The nanobody in this series covered a surface of short helices and loops near the C-terminus of a CPCC family cysteine-rich protein from an unclassified Phenylobacterium. All structures and binding outcomes were computed, with no affinity measurements behind them.

Target sequence: MTAETERTPSWPCACCGCATLKFSPWEDGHEGCPVCCWTDDQVQSRDPNFPGGANDVSLSEARENYRKLGVSDPQWIAYARPPRPDETPV

Starting nanobody: QVQLVESGGGLVQAGGSLRLSCAASGYTSSIYNIGWFRQAPGKEREGVAAMDWSRGSTLYADSVKGRFTISRDKGKNTVYLQMDSLKPEDTATYYCAASVRVEDDDYEAQWGQGTQVTVSS

A model of the two together, with the target as the first chain:
């Protein structure tokens, strides 16, 4: 039997889909994705066109930015990184 | 280690043009993405233009679309920002910054020191 004393990323980021979040949406509402720099926000997840909340752009815009450049918002381009193999979307 | 140095800033009249350069040196093969940023006094720093290093895909802030162009010389480690139809509100310190691989698929931001652009009316 294995008990996890350290959280491993297992939850998908709403923007990029990579398995990068350590906390479920029920535990932490503002975790940042290390791949695309989207900050998890329940309001923006439920309403993808809402441009406010924890992020300066809507989830819909962030997803388009990710497709183009691998980042949710160009203001974070210097902090984005590629997903690791164990983070890639299923 | 990657170093970024901006150049090409200066004083220009409204409607004019400037071309900024960001020279990257060191382990430039480790660059993932690069972009231009600006900060005017009393304002938050904002992204202006960004480029995927390997694919060359670009993205621009709405305030500069159609006026600014980010580009990279083939075979050179220099990224440019061509700024046309400049307005006084483009006055700012301009920075380039990159996401750079450092070890074991870890990444860090690297920032240049900035170059001043002043647009007079």
């Amino acid at each position: 039997m294995t008990a996890e004393t350290e959280r491993t990323p297992s939850w998908p980021c709403a923007c990029c889909g990579c398995a990068t979040l350590k906390f479920s949406p029920w535990e932490d509402g503002h975790e940042g994705c290390p791949v695309c720099c989207w900050t998890d926000d329940q309001v923006q997840s439920r309403d993808p066109n809402f441009p406010g909340g924890a992020n300066d752009v809507s989830l819909s815009e962030a997803r388009e930015n990710y497709r183009k450049l691998g980042v949710s918002d160009p203001q974070w381009i210097a902090y984005a990184r590629p997903p690791r193999p164990d983070e890639t979307p299923v | 280690q990657v170093q970024l140095v901006e150049s090409g800033g200066g004083l220009v009249q409204a409607g004019g043009s400037l071309r900024l350069s960001c020279a990257a040196s060191g382990y430039t093969s480790s660059i993932y993405n690069i972009g231009w940023f600006r900060q005017a006094p009393g304002k938050e720093r904002e992204g202006v233009a960004a480029m995927d290093w390997s694919r060359g895909s670009t993205l621009y802030a709405d305030s500069v679309k159609g006026r600014f162009t980010i580009s990279r010389d083939k075979g050179k480690n220099t990224v440019y920002l061509q700024m046309d139809s400049l307005k006084p509100e483009d006055t700012a310190t301009y920075y380039c910054a990159a996401s750079v691989r450092v070890e074991d698929d870890d990444y860090e931001a690297q920032w240049g020191q900035g170059t001043q652009v002043t647009v007079s009316s």

Residues are numbered sequentially along each chain, not by an antibody scheme. Every change was made in the binder and judged against the reference, the best design up to that point.

## Design 1

N33R in CDR1 and A109V in CDR3 were predicted to weaken binding greatly. N33 had hydrogen-bonded to the backbone of target L69 and rested against target I77, while A109 lay against target A78 and Y79. The variant could not be placed reliably; either larger side chain may have crowded the interface.

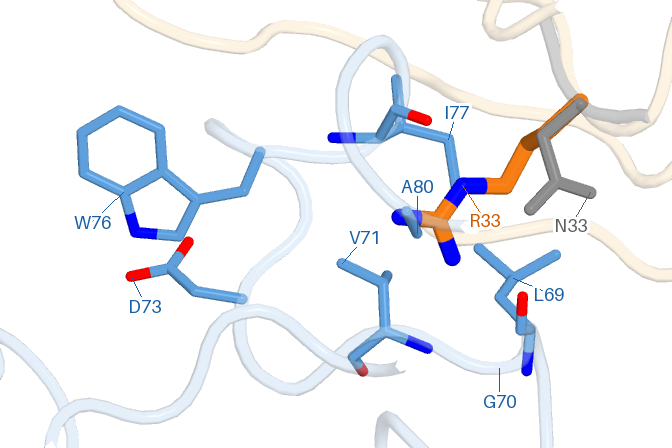
N33R overlaid on the earlier pose near target L69 and I77, with the old side chain gray, the new one orange and target residues blue. In every panel, a dashed line is a polar contact in that particular model; a bond that most other predictions lack is treated as absent in the text.

## Design 2

N33T and D105L were predicted to strengthen binding, and became part of the reference. T33 still touched target I77 and now hydrogen-bonded to its backbone instead of that of L69. Threonine's hydroxyl and methyl plausibly suited this mixed role. In CDR3, L105 stayed against target R84 but lost the hydrogen bond made by D105's backbone. Neither change was tested alone.

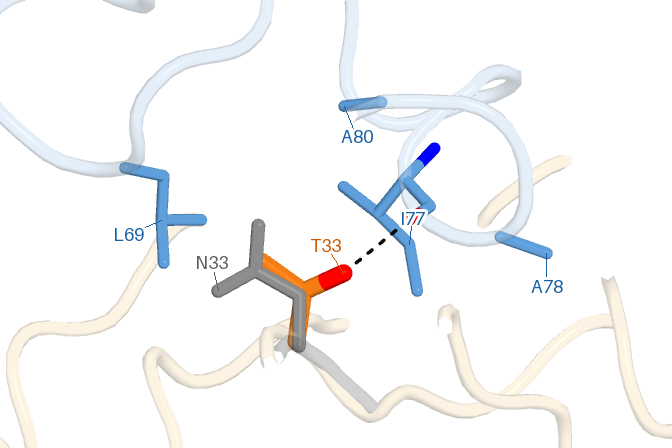
N33T beside target L69, I77 and A78.

## Design 3

Y32R, E108R and A109V were predicted to be very harmful, leaving no dependable pose. Binder Y32 had lain against target A80, R81 and P82, and E108 had only grazed target A78. The added positive charge may have been unwelcome near target R81, although A109V was also shared with design 1.

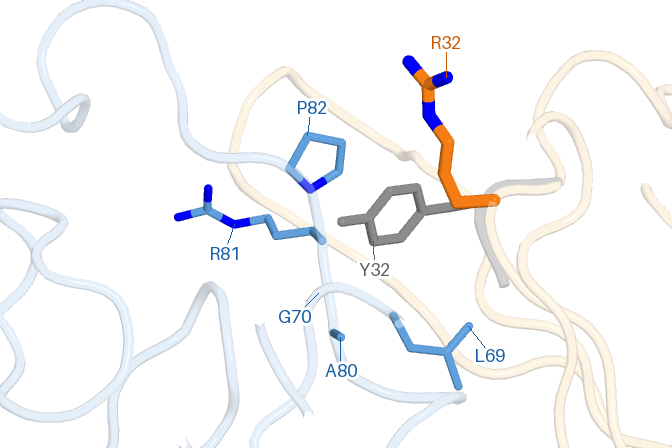
Y32R overlaid on the earlier pose near target A80, R81 and P82.

## Design 4

I34V in CDR1 and D52N in CDR2 were predicted to weaken binding sharply. The binder adopted a different pose: N52 hydrogen-bonded to target Q75, whereas D52 had skimmed target L69, and position 34 brushed target Y79 instead of I77. The contacts did not explain why such conservative changes moved it.

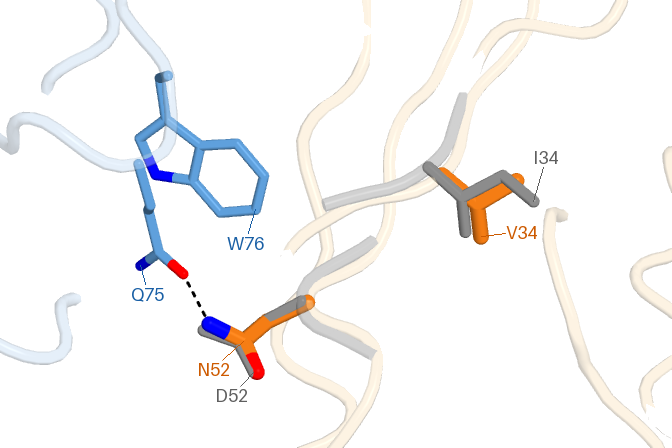
D52N and I34V with target Q75 and W76, the old binder overlaid on the new pose.

## Design 5

For Y32I with A109M, the prediction was much weaker binding, and placement was uncertain. Isoleucine removed the flat ring that had met target A80, R81 and P82. Methionine may have been too long for alanine's place against target A78 and Y79.

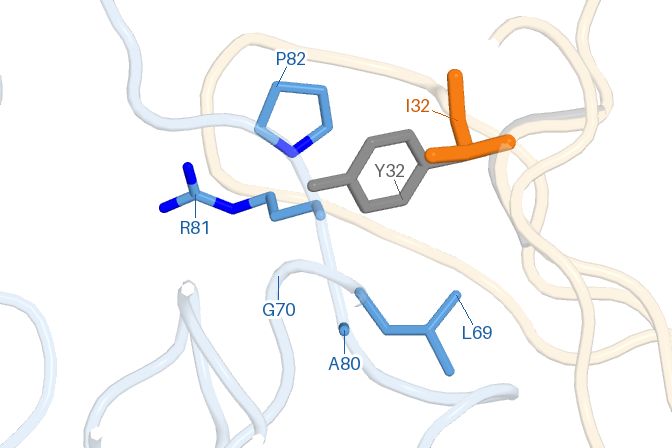
Y32I overlaid on the earlier pose near target A80, R81 and P82.

## Design 6

Y32M, T33I and R55Y were together predicted to be very harmful. They removed the ring at 32, the hydroxyl near target I77, and the CDR2 arginine that had hydrogen-bonded to the backbone of target K68. With no trustworthy pose, these losses could not be weighed separately.

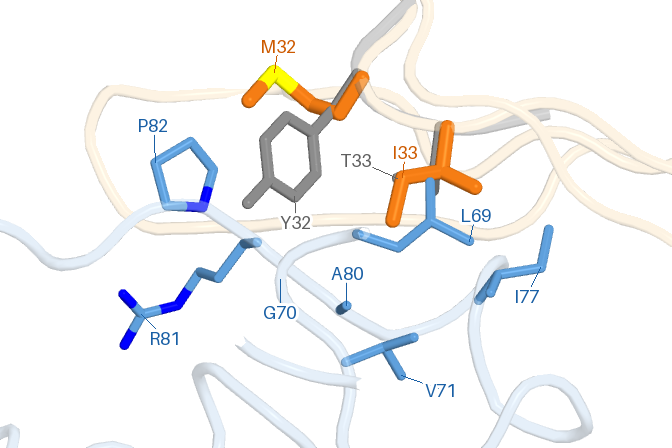
Y32M and T33I overlaid on the earlier pose near target I77 and P82.

## Design 7

L59G, A98P and A109E were predicted to weaken binding severely, and no reliable complex emerged. Glycine removed a CDR2 side chain that had covered target N65, K68, L69 and P74. Proline may have strained CDR3 where A98 grazed target A78, and glutamate brought charge to a largely nonpolar contact.

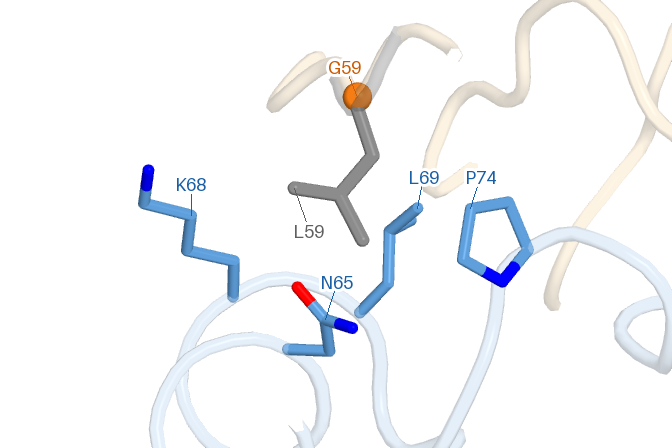
L59G overlaid on the earlier pose near target N65, K68, L69 and P74.

## Design 8

Y32W with Y107F was predicted to be harmful. W32 kept the tyrosine's contacts and also reached target G70, while F107 in CDR3 stayed against target R81 and P82. No lost contact explained the decline; the larger ring or the missing hydroxyls may have mattered.

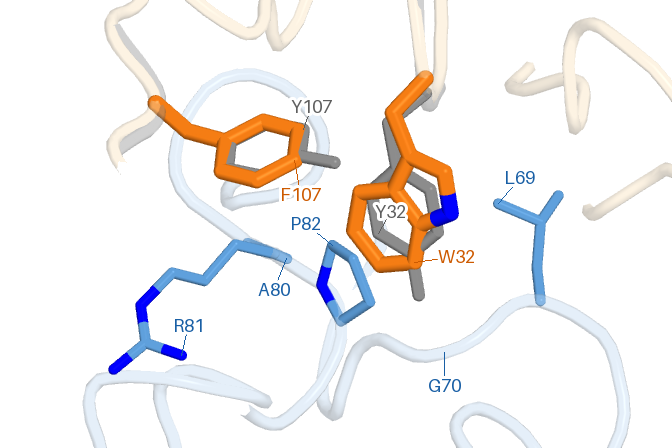
Y32W and Y107F beside target G70, R81 and P82.

## Design 9

Pairing Y32W with S57R was predicted to weaken binding. W32 again reached target G70. In CDR2, S57 had hydrogen-bonded to the backbone of target K68, but R57 only skirted target R67, K68 and L69, perhaps repelled by like charges. Binder D52 gained contact with target L69, while binder L59 lost target K68.

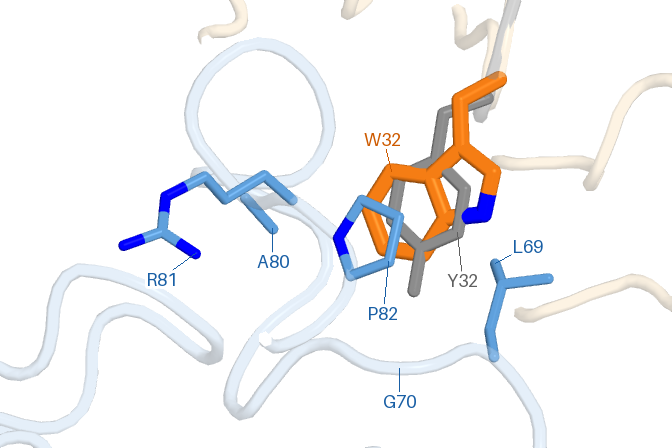
Y32W beside target G70, A80, R81 and P82.

## Design 10

Y32W and T33E were predicted to be very harmful. In a different pose, E33 left target I77 for a salt bridge with target R84, and W32 lay against target P82 and P83, hydrogen-bonding to the latter's backbone. These new bonds apparently did not make up for the original fit.

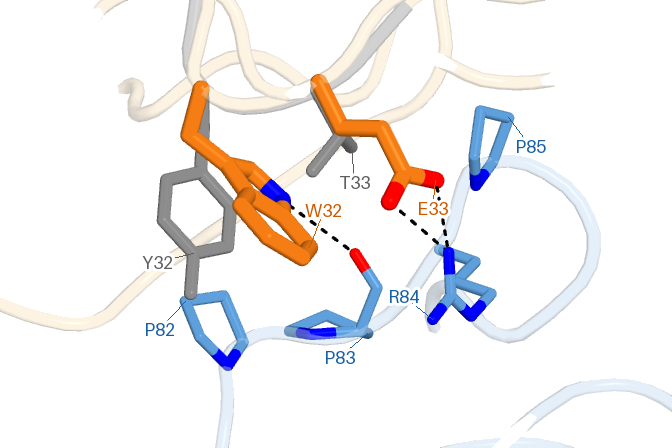
Y32W and T33E near target P82, P83 and R84, the old binder overlaid on the new pose.

## Design 11

I34V, D52N and S57D were predicted to be helpful, and this design became the reference. V34 remained marginal, but N52 now lay against target L69 and hydrogen-bonded to its backbone. D57 traded serine's hydrogen bond for close contact with target K68. Binder R55 gained a bond to the backbone of target R67, while binder L59 and W111 lost some packing.

Only S57D distinguished this design from design 4, so it was decisive in this background. Its negative charge may have held CDR2 beside target K68, letting the asparagine amide reach target L69.

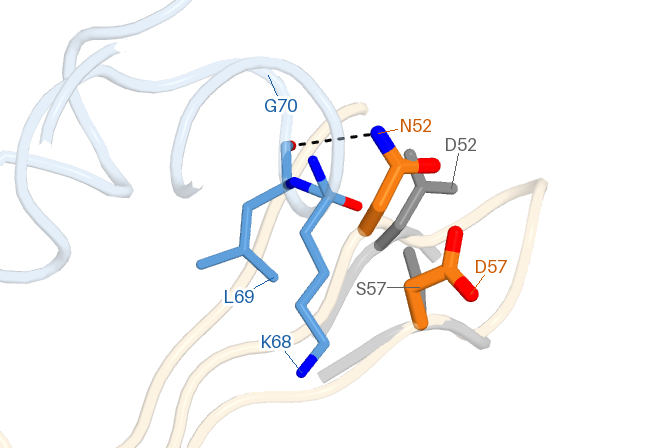
D52N and S57D beside target K68, L69 and G70.

## Design 12

With T33P and R55P, binding was predicted to weaken greatly, and the pose became indeterminate. T33 had bonded to the backbone of target I77, and R55 to those of target R67 and K68. Proline cannot donate hydrogen bonds and may also have distorted either loop.

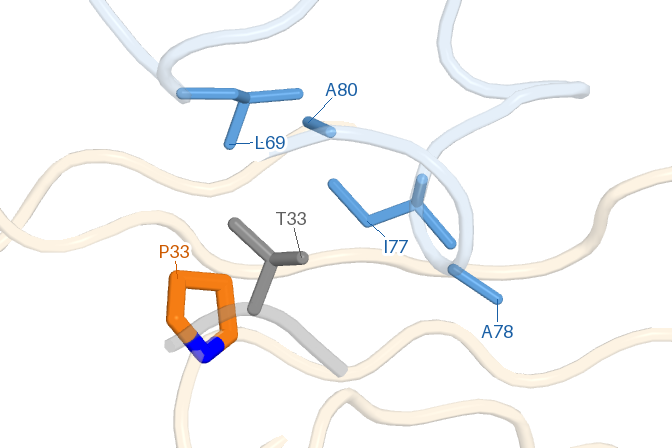
T33P overlaid on the earlier pose near target L69 and I77.

## Design 13

R55E and S99N were predicted to be very harmful. In CDR3, N99 preserved serine's contact with target A78 and its hydrogen bond to the backbone of target A80. However, the pose shifted, E55 made no lasting contact, and binder N52 lost its hold on target L69. Either change could have displaced CDR2.

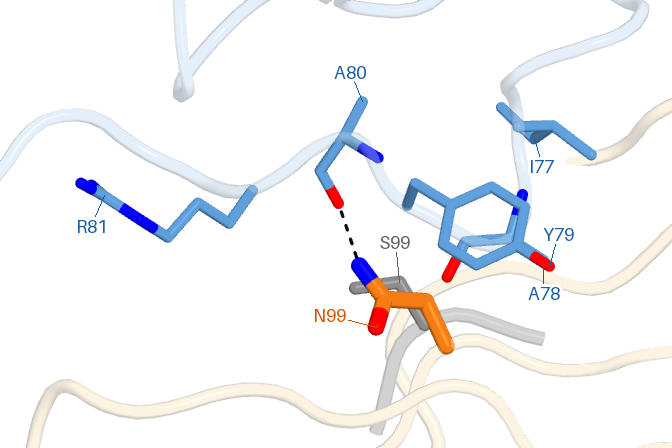
S99N beside target A78, Y79 and A80.

## Design 14

The combination of L59I, A97T and S99N was predicted to weaken binding markedly, without a credible pose. L59 had rested on target L69 and P74, while A97 and S99 sat by target A78. Altered branching at 59 or extra bulk in CDR3 may have spoiled the fit.

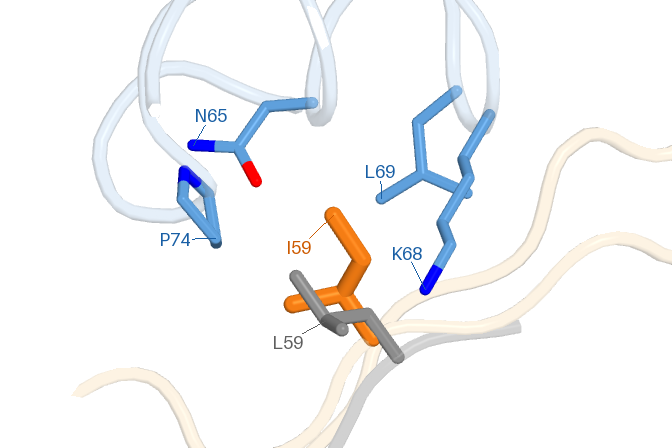
L59I beside target L69 and P74.

## Design 15

M51F, D57Y and A98V were predicted to be harmless but no real gain, so the reference stood. Positions 51 and 98 stayed peripheral. Y57 touched target L69 as well as K68, so negative charge there was apparently not essential. Binder R55 exchanged its hydrogen bond to target K68 for bonding to target Y66, and framework F37 lost target Q75.

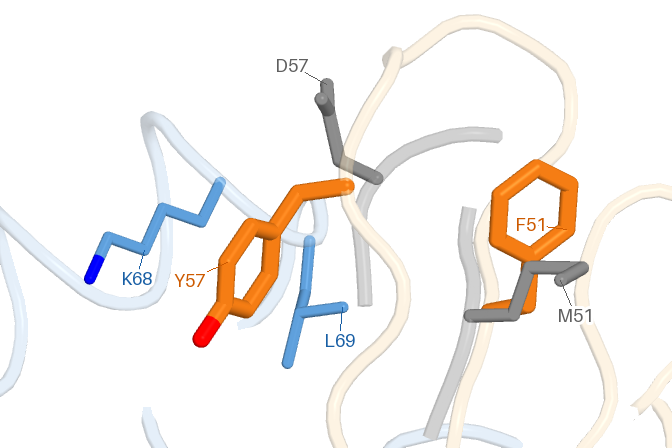
D57Y and M51F beside target K68 and L69.

## Design 16

S99V with L105Q was predicted to be very harmful, and the binder found no convincing position. Valine lacked the hydroxyl that could bond to the backbone of target A80. Glutamine put a polar group where leucine had lain against target R84 and P85.

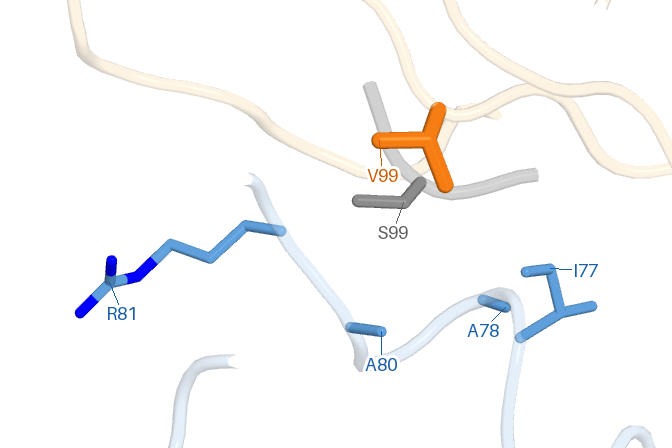
S99V overlaid on the earlier pose near target A78 and A80.

## Design 17

S54E and R55S were predicted to strengthen binding, and were carried forward. Like S54, E54 made no persistent contact. S55 merely brushed target K68, giving up arginine's backbone hydrogen bonds, which were thus dispensable here. The contacts did not explain the gain, but a more negative CDR2 may have suited target R67 and K68.

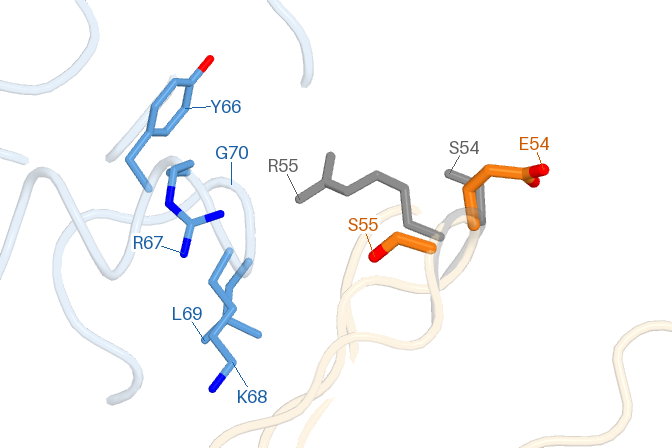
R55S and S54E near target R67, K68 and L69.

## What the predictions favor

Design 17 was the best overall, predicted to bind far more strongly than the start through a confidently modelled interface. It carried N33T, I34V, D52N, S54E, R55S, S57D and D105L.

Final nanobody: QVQLVESGGGLVQAGGSLRLSCAASGYTSSIYTVGWFRQAPGKEREGVAAMNWESGDTLYADSVKGRFTISRDKGKNTVYLQMDSLKPEDTATYYCAASVRVEDLDYEAQWGQGTQVTVSS

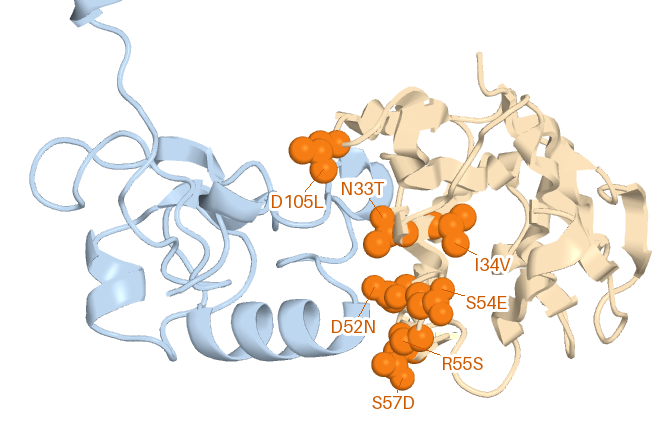
The final complex, with the target pale blue, the binder pale orange and side chains differing from the start as orange spheres.

The predictions favored tyrosines at binder positions 32 and 107 against target R81 and P82, and small residues along target I77 to A80: threonine at 33, serine at 99, and alanine at 50 and 109. Framework F37 and W111 completed this surface, meeting target I77 and Y79 respectively.

Around target K68 and L69, they favored an amide at binder 52 supported by aspartate at 57, leucine at 59, and a CDR2 leaning toward negative charge. Target R84 was met by binder L105 and a salt bridge from binder D106.

Replacing binder Y32, S99 or L59, enlarging A109, and introducing proline or arginine always accompanied weaker predicted binding. These are the changes to avoid, with the caution that each was tested only alongside others.